Client: Which surface of the target does this binder cover?

Consultant: It lies across a patch of helices and loops on a putative chitinase from the Bacteroidota/Chlorobiota group, where charged and polar side chains mix with a few hydrophobic ones. All structures and binding effects discussed here are computed, not measured.

Client: The target sequence is: MITKEILKSICPRTRLITVAQYVSSLNLFMANFEISTPLRIRHFIAQLAHESGSFQYVREIASGNAYEGRKDLGNVNAGDGVKFKGRGLIQITGRANYEKCSLALFGDRRLLDNPELLELPDNAVKSAAWFWQSHGLNALADKDDIRAITKRINGGYNGLVDRMAFYDIAKTSI

The starting minibinder, 79 residues long, is: DEATRIYNLAKNVARYFSRGRLGSADKEAVSEELFALLRQGSPVTKAQLKARLDDLAARFSDPEIQEVLAIAKKQLEAI

Modelled complex:
């Protein structure tokens, strides 16, 4: 079980009330998605902290215009780049990924109709835990392999130093 | 609290451009320059961040970089 104090210690520059909103959902969905050992939890929280700007942001800064017409994201309809920009704690991006996520979480396509639902605390956490499990990240966490985890989430090693910094703090609290 | 808000703003921009799956060499460069500023060993000032955002905006023409840097500069003014 993680606490708001643990999250605050990992993210000292984020307001306590901001991190506290995720505690119940994190404990629930980490258990549901088998993110249940200290090693798995440390890695999961560290990656989420990086991806969400220390749990401060569940929607990307930009408009999504850069994603218009991106076939690799499934953005084949006009406006899809803007509509399906990155949301949630792990930044689900693109029509194809929103569809997969929606079907996995809810059994329907509600996220295609209402993409903003990923910004709600429960859904931001659930989508992140689902993404984590469905990409085999628990197995990489068991190997304590932050580089492999980073590559699987990110497609490369950008931000690795920041992710490692979060992980180092998480080891002292979890 | 002002120093914390400046730090969080700069880090959010740096983190945004550190997403390699959706990134480019120019975006990675923006990210690394902002992370380097954050590692300078003293609190980043409003003037320092503004100067760095202005310099980056002058050097990189990518439309997404321009959009995010413009948003960041407006947010910095509000701090």
């Amino acid at each position: 079980m993680i606490t708001k104090e643990i999250l605050k210690s990992i993210c000292p520059r984020t307001r306590l009330i901001t991190v506290a909103q995720y505690v119940s959902s994190l404990n629930l969905f980490m258990a549901n998605f088998e993110i249940s050992t200290p090693l798995r939890i440390r890695h999961f929280i560290a990656q989420l902290a990086h991806e969400s700007g220390s749990f401060q942001y569940v929607r990307e800064i930009a408009s999504g215009n850069a994603y218009e017409g991106r076939k690799d994201l499934g953005n084949v309809n006009a406006g899809d780049g803007v509509k399906f920009k990155g949301r949630g704690l792990i930044q689900i991006t693109g029509r194809a990924n929103y569809e997969k996520c929606s079907l996995a979480l809810f059994g329907d396509r509600r996220l295609l109709d209402n993409p903003e639902l990923l910004e709600l605390p429960d859904n931001a956490v659930k989508s992140a835990a689902w993404f984590w499990q469905s990409h085999g990240l628990n197995a990489l966490a068991d190997k304590d392999d932050i580089r492999a985890i980073t590559k699987r989430i990110n497609g490369g090693y950008n931000g690795l130093v920041d992710r490692m910094a979060f992980y180092d703090i998480a080891k002292t609290s979890i | 609290d002002e120093a914390t808000r400046i730090y969080n703003l700069a880090k959010n921009v740096a983190r945004y451009f550190s997403r390699g799956r959706l990134g480019s060499a120019d975006k990675e460069a923006v990210s690394e320059e902002l992370f380097a500023l954050l590692r300078q060993g003293s609190p980043v000032t409003k003037a320092q961040l503004k100067a760095r955002l202005d310099d980056l905006a002058a050097r990189f023409s990518d439309p997404e970089i321009q959009e995010v840097l413009a948003i960041a500069k407006k947010q910095l003014e509000a701090i």

With that as the baseline, what does the mutation Glu28→Asp do?

Consultant: Glu28, in the binder's second helix, hydrogen-bonds to target Asn158. Shortening it is predicted to be helpful, and this candidate becomes the baseline. Aspartate keeps the bond, perhaps with less flexibility to give up on binding.

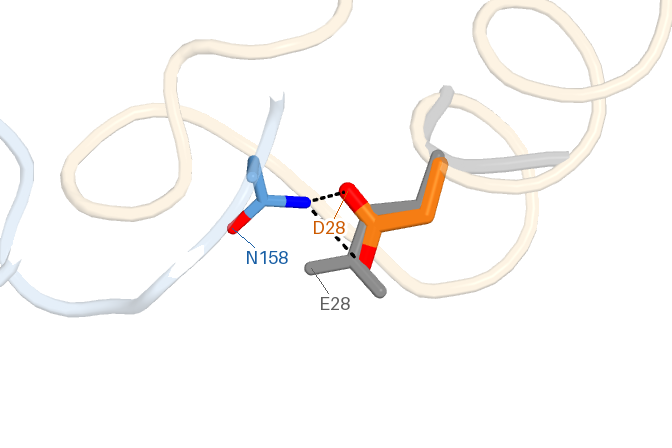
Glu28→Asp beside target Asn158, with the old side chain gray, the new one orange and the target blue. Dashes in these pictures mark polar contacts in a single prediction; a bond that most other predictions lack is treated as absent in the text.

Client: What about Arg15→Tyr?

Consultant: Arg15, in the first helix, lies against target His50, Glu51, Ser52 and Gly53 and hydrogen-bonds to the Glu51 backbone. The mutation is predicted to be very harmful. Tyrosine touches only His50, and binder Arg19 and Arg21 lose hydrogen bonds to the target. A rigid ring probably cannot follow arginine's path.

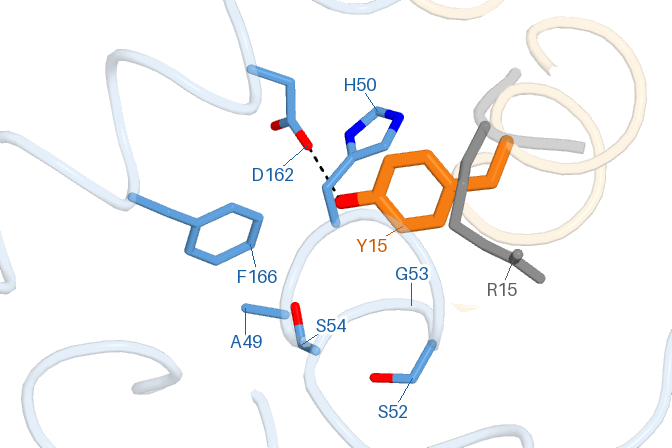
Arg15→Tyr with target His50, Ser52 and Gly53.

Client: How does Glu67→Asp fare?

Consultant: From the fourth helix, Glu67 touches target Ala62 and hydrogen-bonds to the backbone and side chain of Ser63. Aspartate is predicted to be harmful here. It holds no lasting contact, presumably because it falls short of that loop.

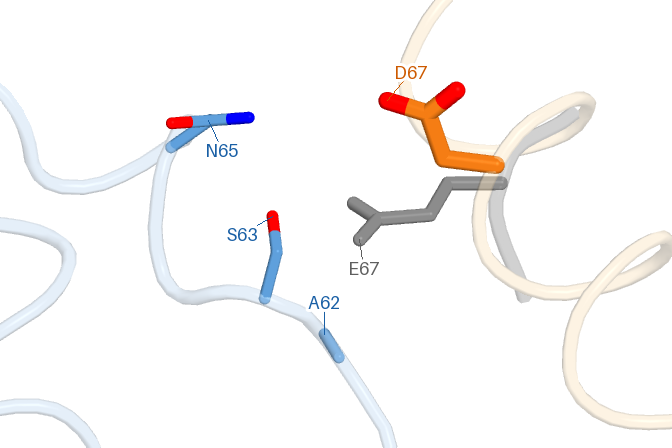
Glu67→Asp near target Ala62, Ser63 and Asn65.

Client: And Arg15→Phe?

Consultant: This replaces the arginine running along target His50 to Gly53, and is predicted to be very harmful. Phenylalanine touches His50 and Gly53 but leaves Glu51. Its side chain cannot donate a hydrogen bond, which likely suits this polar site poorly.

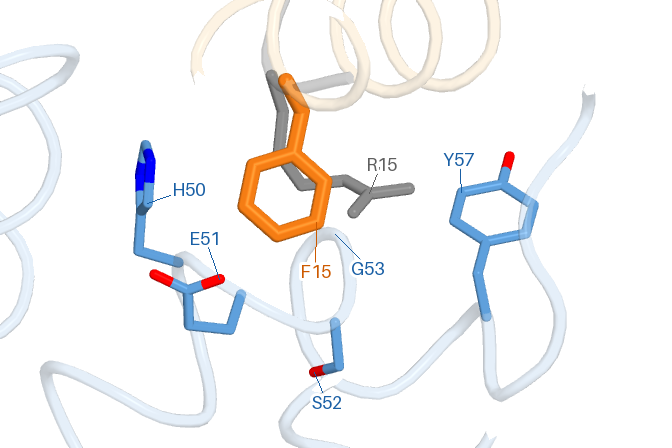
Arg15→Phe with target His50, Glu51 and Gly53.

Client: What does Arg15→His give?

Consultant: The same arginine, with its bond to the target's Glu51 backbone, gives way to a small polar ring. That is predicted to be strongly harmful too. Histidine touches His50 and hydrogen-bonds to Glu51, but binder Asn8 and Glu67 lose contacts. Hydrogen bonding alone seems insufficient without arginine's reach and charge.

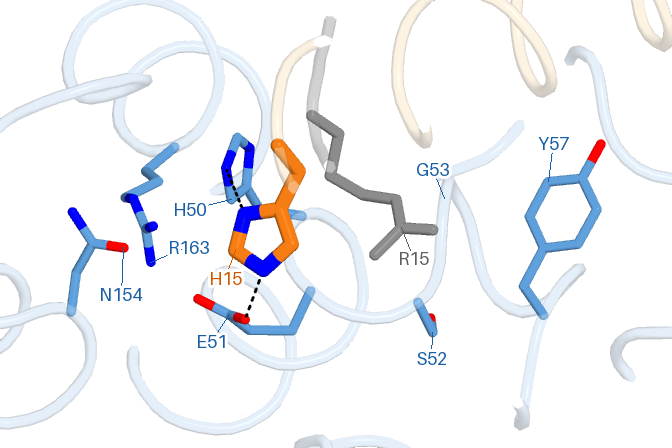
Arg15→His among target His50, Glu51, Asn154 and Arg163.

Client: What happens with Thr4→Gln?

Consultant: Thr4, early in the first helix, rests against target Arg13. The change is predicted to be harmful. Glutamine keeps that contact and adds a hydrogen bond to the Arg13 backbone, so the contacts do not explain the result.

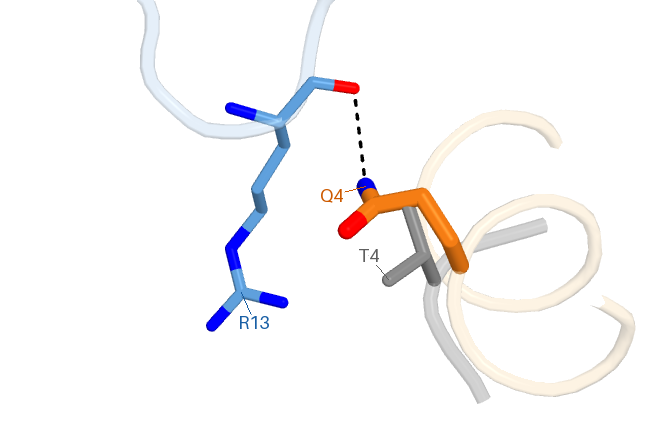
Thr4→Gln beside target Arg13.

Client: And Asn12→Ser?

Consultant: Asn12, in the first helix, touches target Tyr57. Serine is predicted to be very harmful. It still meets Tyr57, but binder Arg15 leaves target Gly53, and binder Arg21 loses its bond to the backbone of target Ile153. The binder may sit differently, though these shifts hardly explain so large an effect.

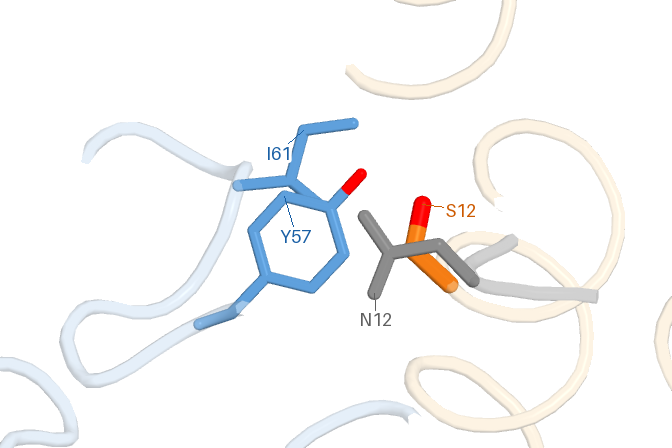
Asn12→Ser with target Tyr57 and Ile61.

Client: How about Tyr7→Gln?

Consultant: Tyr7, also in the first helix, leans on target Arg13. Replacing it is predicted to be highly harmful. Glutamine only grazes Arg13, suggesting that the broad aromatic face gives the arginine support that a slim amide cannot.

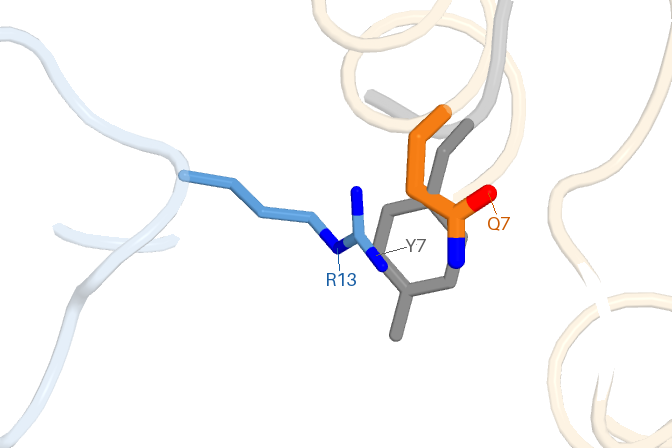
Tyr7→Gln next to target Arg13.

Client: What comes of Tyr16→Phe/Val68→Glu?

Consultant: Tyr16, in the first helix, hydrogen-bonds to target Glu60 and covers Glu60, Ile61 and Ala62. Val68, in the fourth, also touches those last two. The pair is predicted to be very harmful, and no reliable bound arrangement emerges. Removing the hydroxyl or putting a charge against a hydrophobic patch could be responsible, but the effects cannot be separated.

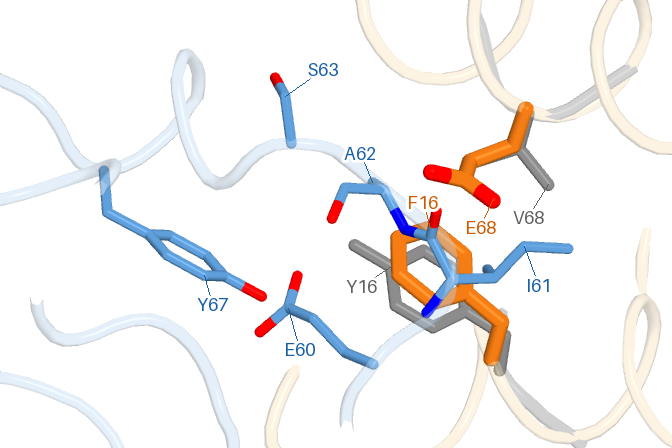
Tyr16→Phe/Val68→Glu laid onto the baseline's pose, near target Glu60, Ile61 and Ala62.

Client: And Arg15→Gln/Phe35→Tyr?

Consultant: Arg15 still lines target His50 to Gly53, while Phe35, in the second helix, touches target Asp162. This candidate is predicted to be harmful. Binder Tyr35 keeps the Asp162 contact, and binder Gln15 hydrogen-bonds to Glu51 but leaves Ser52 and Gly53. The lost charge may matter, although neither mutation appears alone.

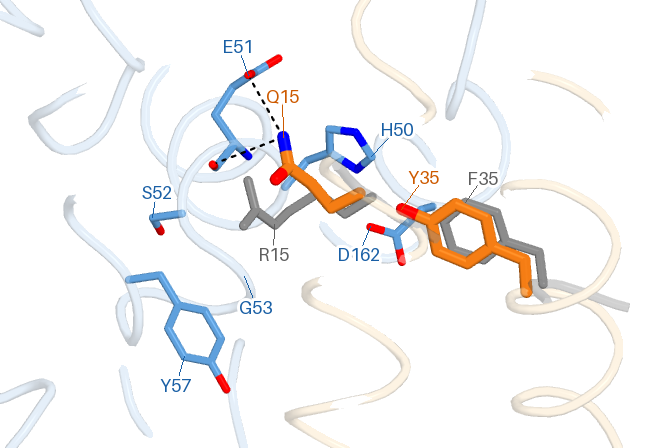
Arg15→Gln/Phe35→Tyr with target His50, Glu51 and Asp162.

Client: What about Lys11→Tyr/Asn12→Arg?

Consultant: In the first helix, Lys11 forms a salt bridge with target Asp162, and Asn12 touches target Tyr57. Together the mutations are predicted to be helpful, and both join Asp28 in the baseline. The tyrosine lies against target Gly53 and Asp162, hydrogen-bonding to the latter. The arginine spans target Tyr57 and Ile61 and bonds to the Arg59 backbone. Binder Arg15 also gains a salt bridge with target Glu51. The larger pair probably fills this surface better.

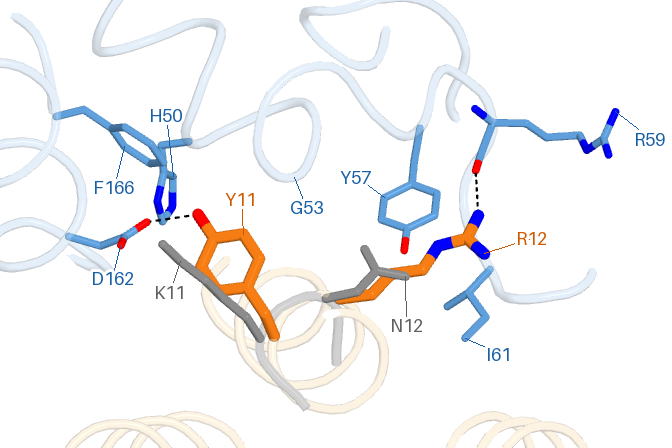
Lys11→Tyr/Asn12→Arg with target Gly53, Tyr57, Arg59, Ile61 and Asp162.

Client: How does Arg15→Tyr behave on this baseline?

Consultant: Arg15 now touches target His50 and holds Glu51 through both a backbone hydrogen bond and the salt bridge. Tyrosine is predicted to be harmful. It contacts target Glu51, Ser52, Gly53 and Tyr57, but that spread apparently cannot replace a long, positive side chain.

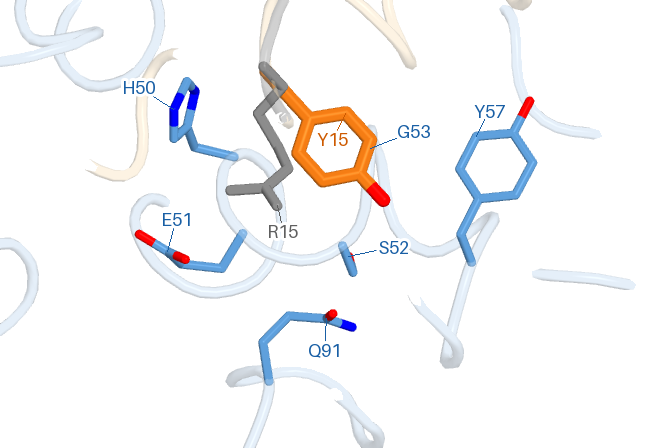
Arg15→Tyr among target Glu51, Ser52, Gly53 and Tyr57.

Client: What does Glu64→Asp do?

Consultant: Glu64, in the fourth helix, touches target Ala66 and sits near the similarly charged target Glu60. The mutation is predicted to be helpful and enters the baseline. Aspartate keeps the Ala66 contact without crowding Glu60, which now forms a salt bridge with binder Arg19. Reduced repulsion is a plausible reason, even though binder Arg15, Tyr16 and Arg21 give up earlier hydrogen bonds.

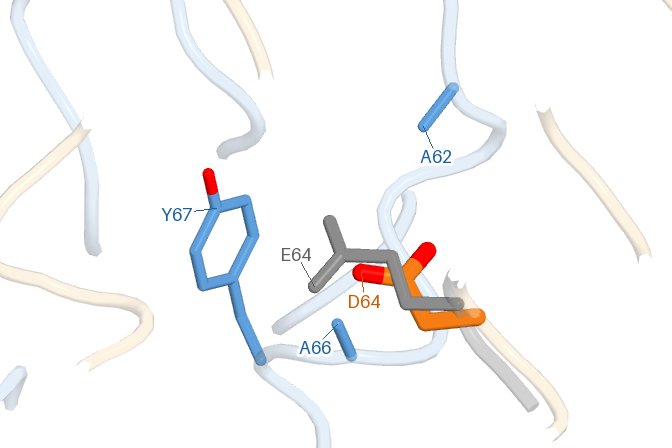
Glu64→Asp near target Ala62, Ala66 and Tyr67.

Client: And Ser31→Ala?

Consultant: Ser31, in the second helix, has no persistent partner on the target. The swap is predicted to be harmless but brings no gain, so the baseline stands. Alanine finds no partner either, which probably explains the indifference.

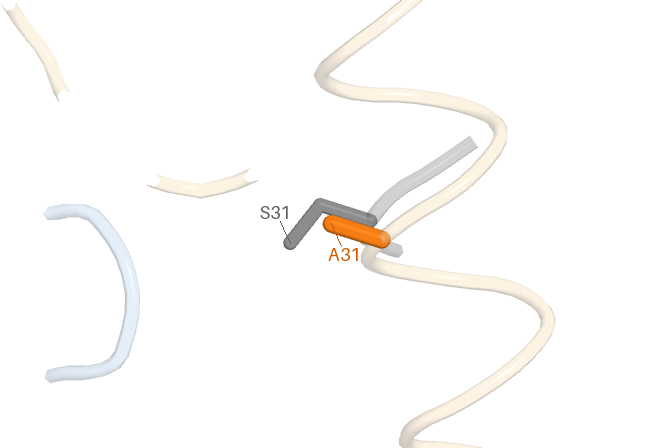
Ser31→Ala, with no target residue close enough to draw.

Client: How about Gln75→Met?

Consultant: Gln75, in the fourth helix, just brushes target Ile61. Methionine is predicted to be harmless, and is not carried forward. Its contact is equally faint, so the position seems too peripheral for added hydrophobicity to count.

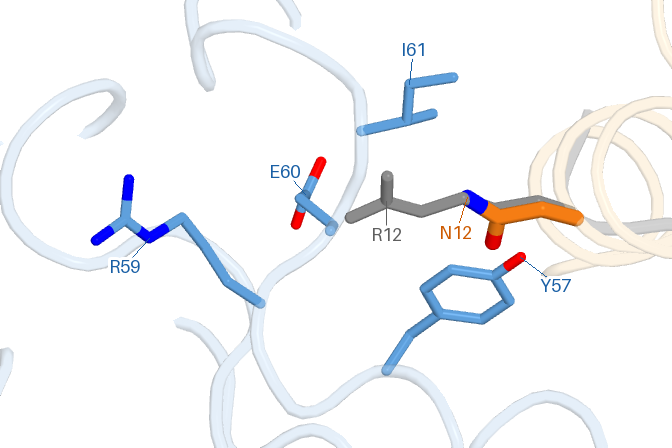
Gln75→Met with target Ile61.

Client: What happens with the reversion Arg12→Asn?

Consultant: Arg12 covers target Tyr57 and Ile61 and bonds to the Arg59 backbone. Reverting it is predicted to be harmless, though the baseline keeps arginine. Asparagine touches only Tyr57, while binder Arg15 trades its salt bridge with target Glu51 for a backbone hydrogen bond. Since Arg12 is dispensable here, binder Tyr11 likely supplies much of the earlier pair's benefit.

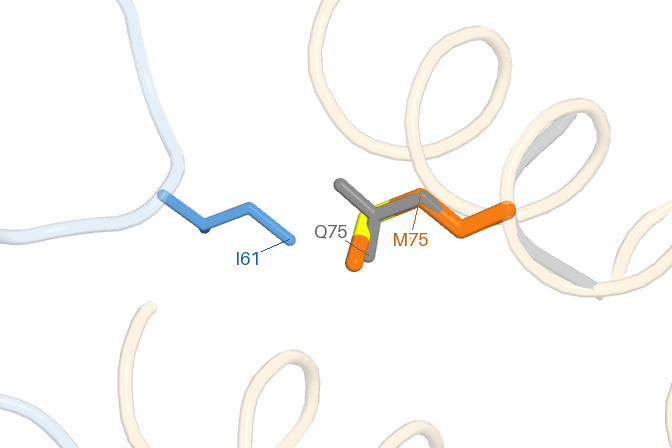
Arg12→Asn beside target Tyr57, Arg59 and Ile61.

Client: And Thr4→Ala/Arg12→Asn?

Consultant: Thr4 rests on target Arg13, and Arg12 on target Tyr57 and Ile61. This combination is also predicted to be harmless, leaving the baseline unchanged. Alanine loses touch with Arg13, and asparagine again keeps only Tyr57. As the reversion alone is neutral, the threonine's contact appears to contribute little.

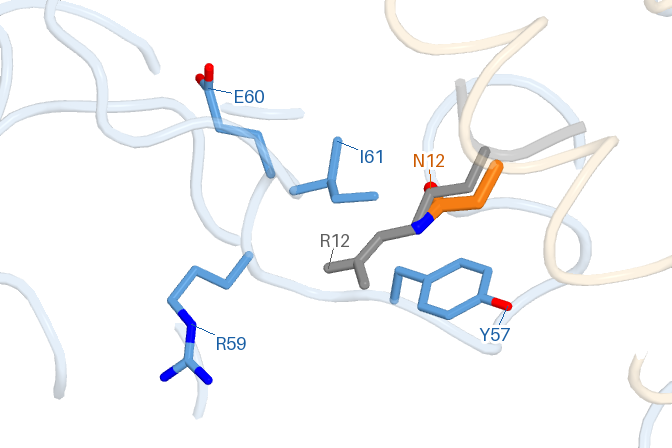
The Arg12→Asn mutation of this pair, with target Tyr57, Arg59 and Ile61.

Client: What does Arg12→Met/Glu67→Ile give?

Consultant: Both original residues make hydrogen bonds, Arg12 to the target's Arg59 backbone and Glu67 to target Ser63. The candidate is predicted to be very harmful. Methionine keeps the contacts with target Tyr57 and Ile61 but lacks the bond, isoleucine makes no stable contact, and binder Val68 leaves target Ala62. Losing the hold on Ser63 is a plausible cause, given Glu67→Asp, but methionine may contribute.

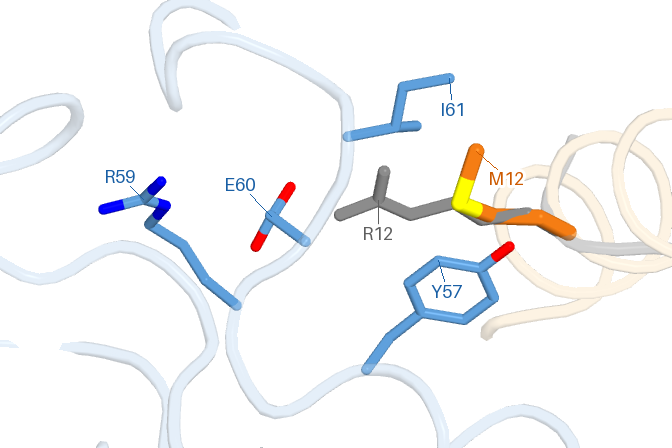
The Arg12→Met mutation of this pair, with target Tyr57, Arg59 and Ile61.

Client: Which design comes out best overall?

Consultant: The baseline carrying Lys11→Tyr/Asn12→Arg/Glu28→Asp/Glu64→Asp, which is predicted to bind far better than the start and has a confidently modelled interface. Its sequence is: DEATRIYNLAYRVARYFSRGRLGSADKDAVSEELFALLRQGSPVTKAQLKARLDDLAARFSDPDIQEVLAIAKKQLEAI

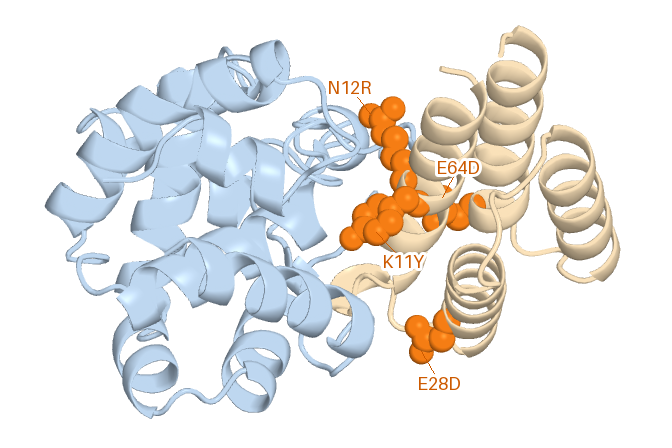
The whole final complex, with the target pale blue, the binder pale orange and the side chains that differ from the start as orange spheres.

Client: So what does this target want from a binder?

Consultant: The predictions favor a first helix bearing large side chains that combine packing with polar contacts. That means aromatic Tyr7 against target Arg13, Tyr11 hydrogen-bonding to target His50 and Asp162, and long, positive Arg15 beside target Glu51. Binder Tyr16 and Val68 cover the target loop around Ala62 and are best retained, although they are only assessed together. Position 12 accepts arginine or asparagine.

Around that core, the predictions favor acidic residues of the appropriate length: glutamate at binder position 67 to reach target Ser63, but aspartate at 28 facing target Asn158, and at 64 near target Glu60. Binder positions 31 and 75 show some freedom, and position 4 tolerates alanine.

The changes to avoid in the binder are rings at 15, serine at 12, glutamine at 4 or 7, a shorter acid at 67 and, more tentatively, a hydrophobic residue at 67 or a negative charge at 68.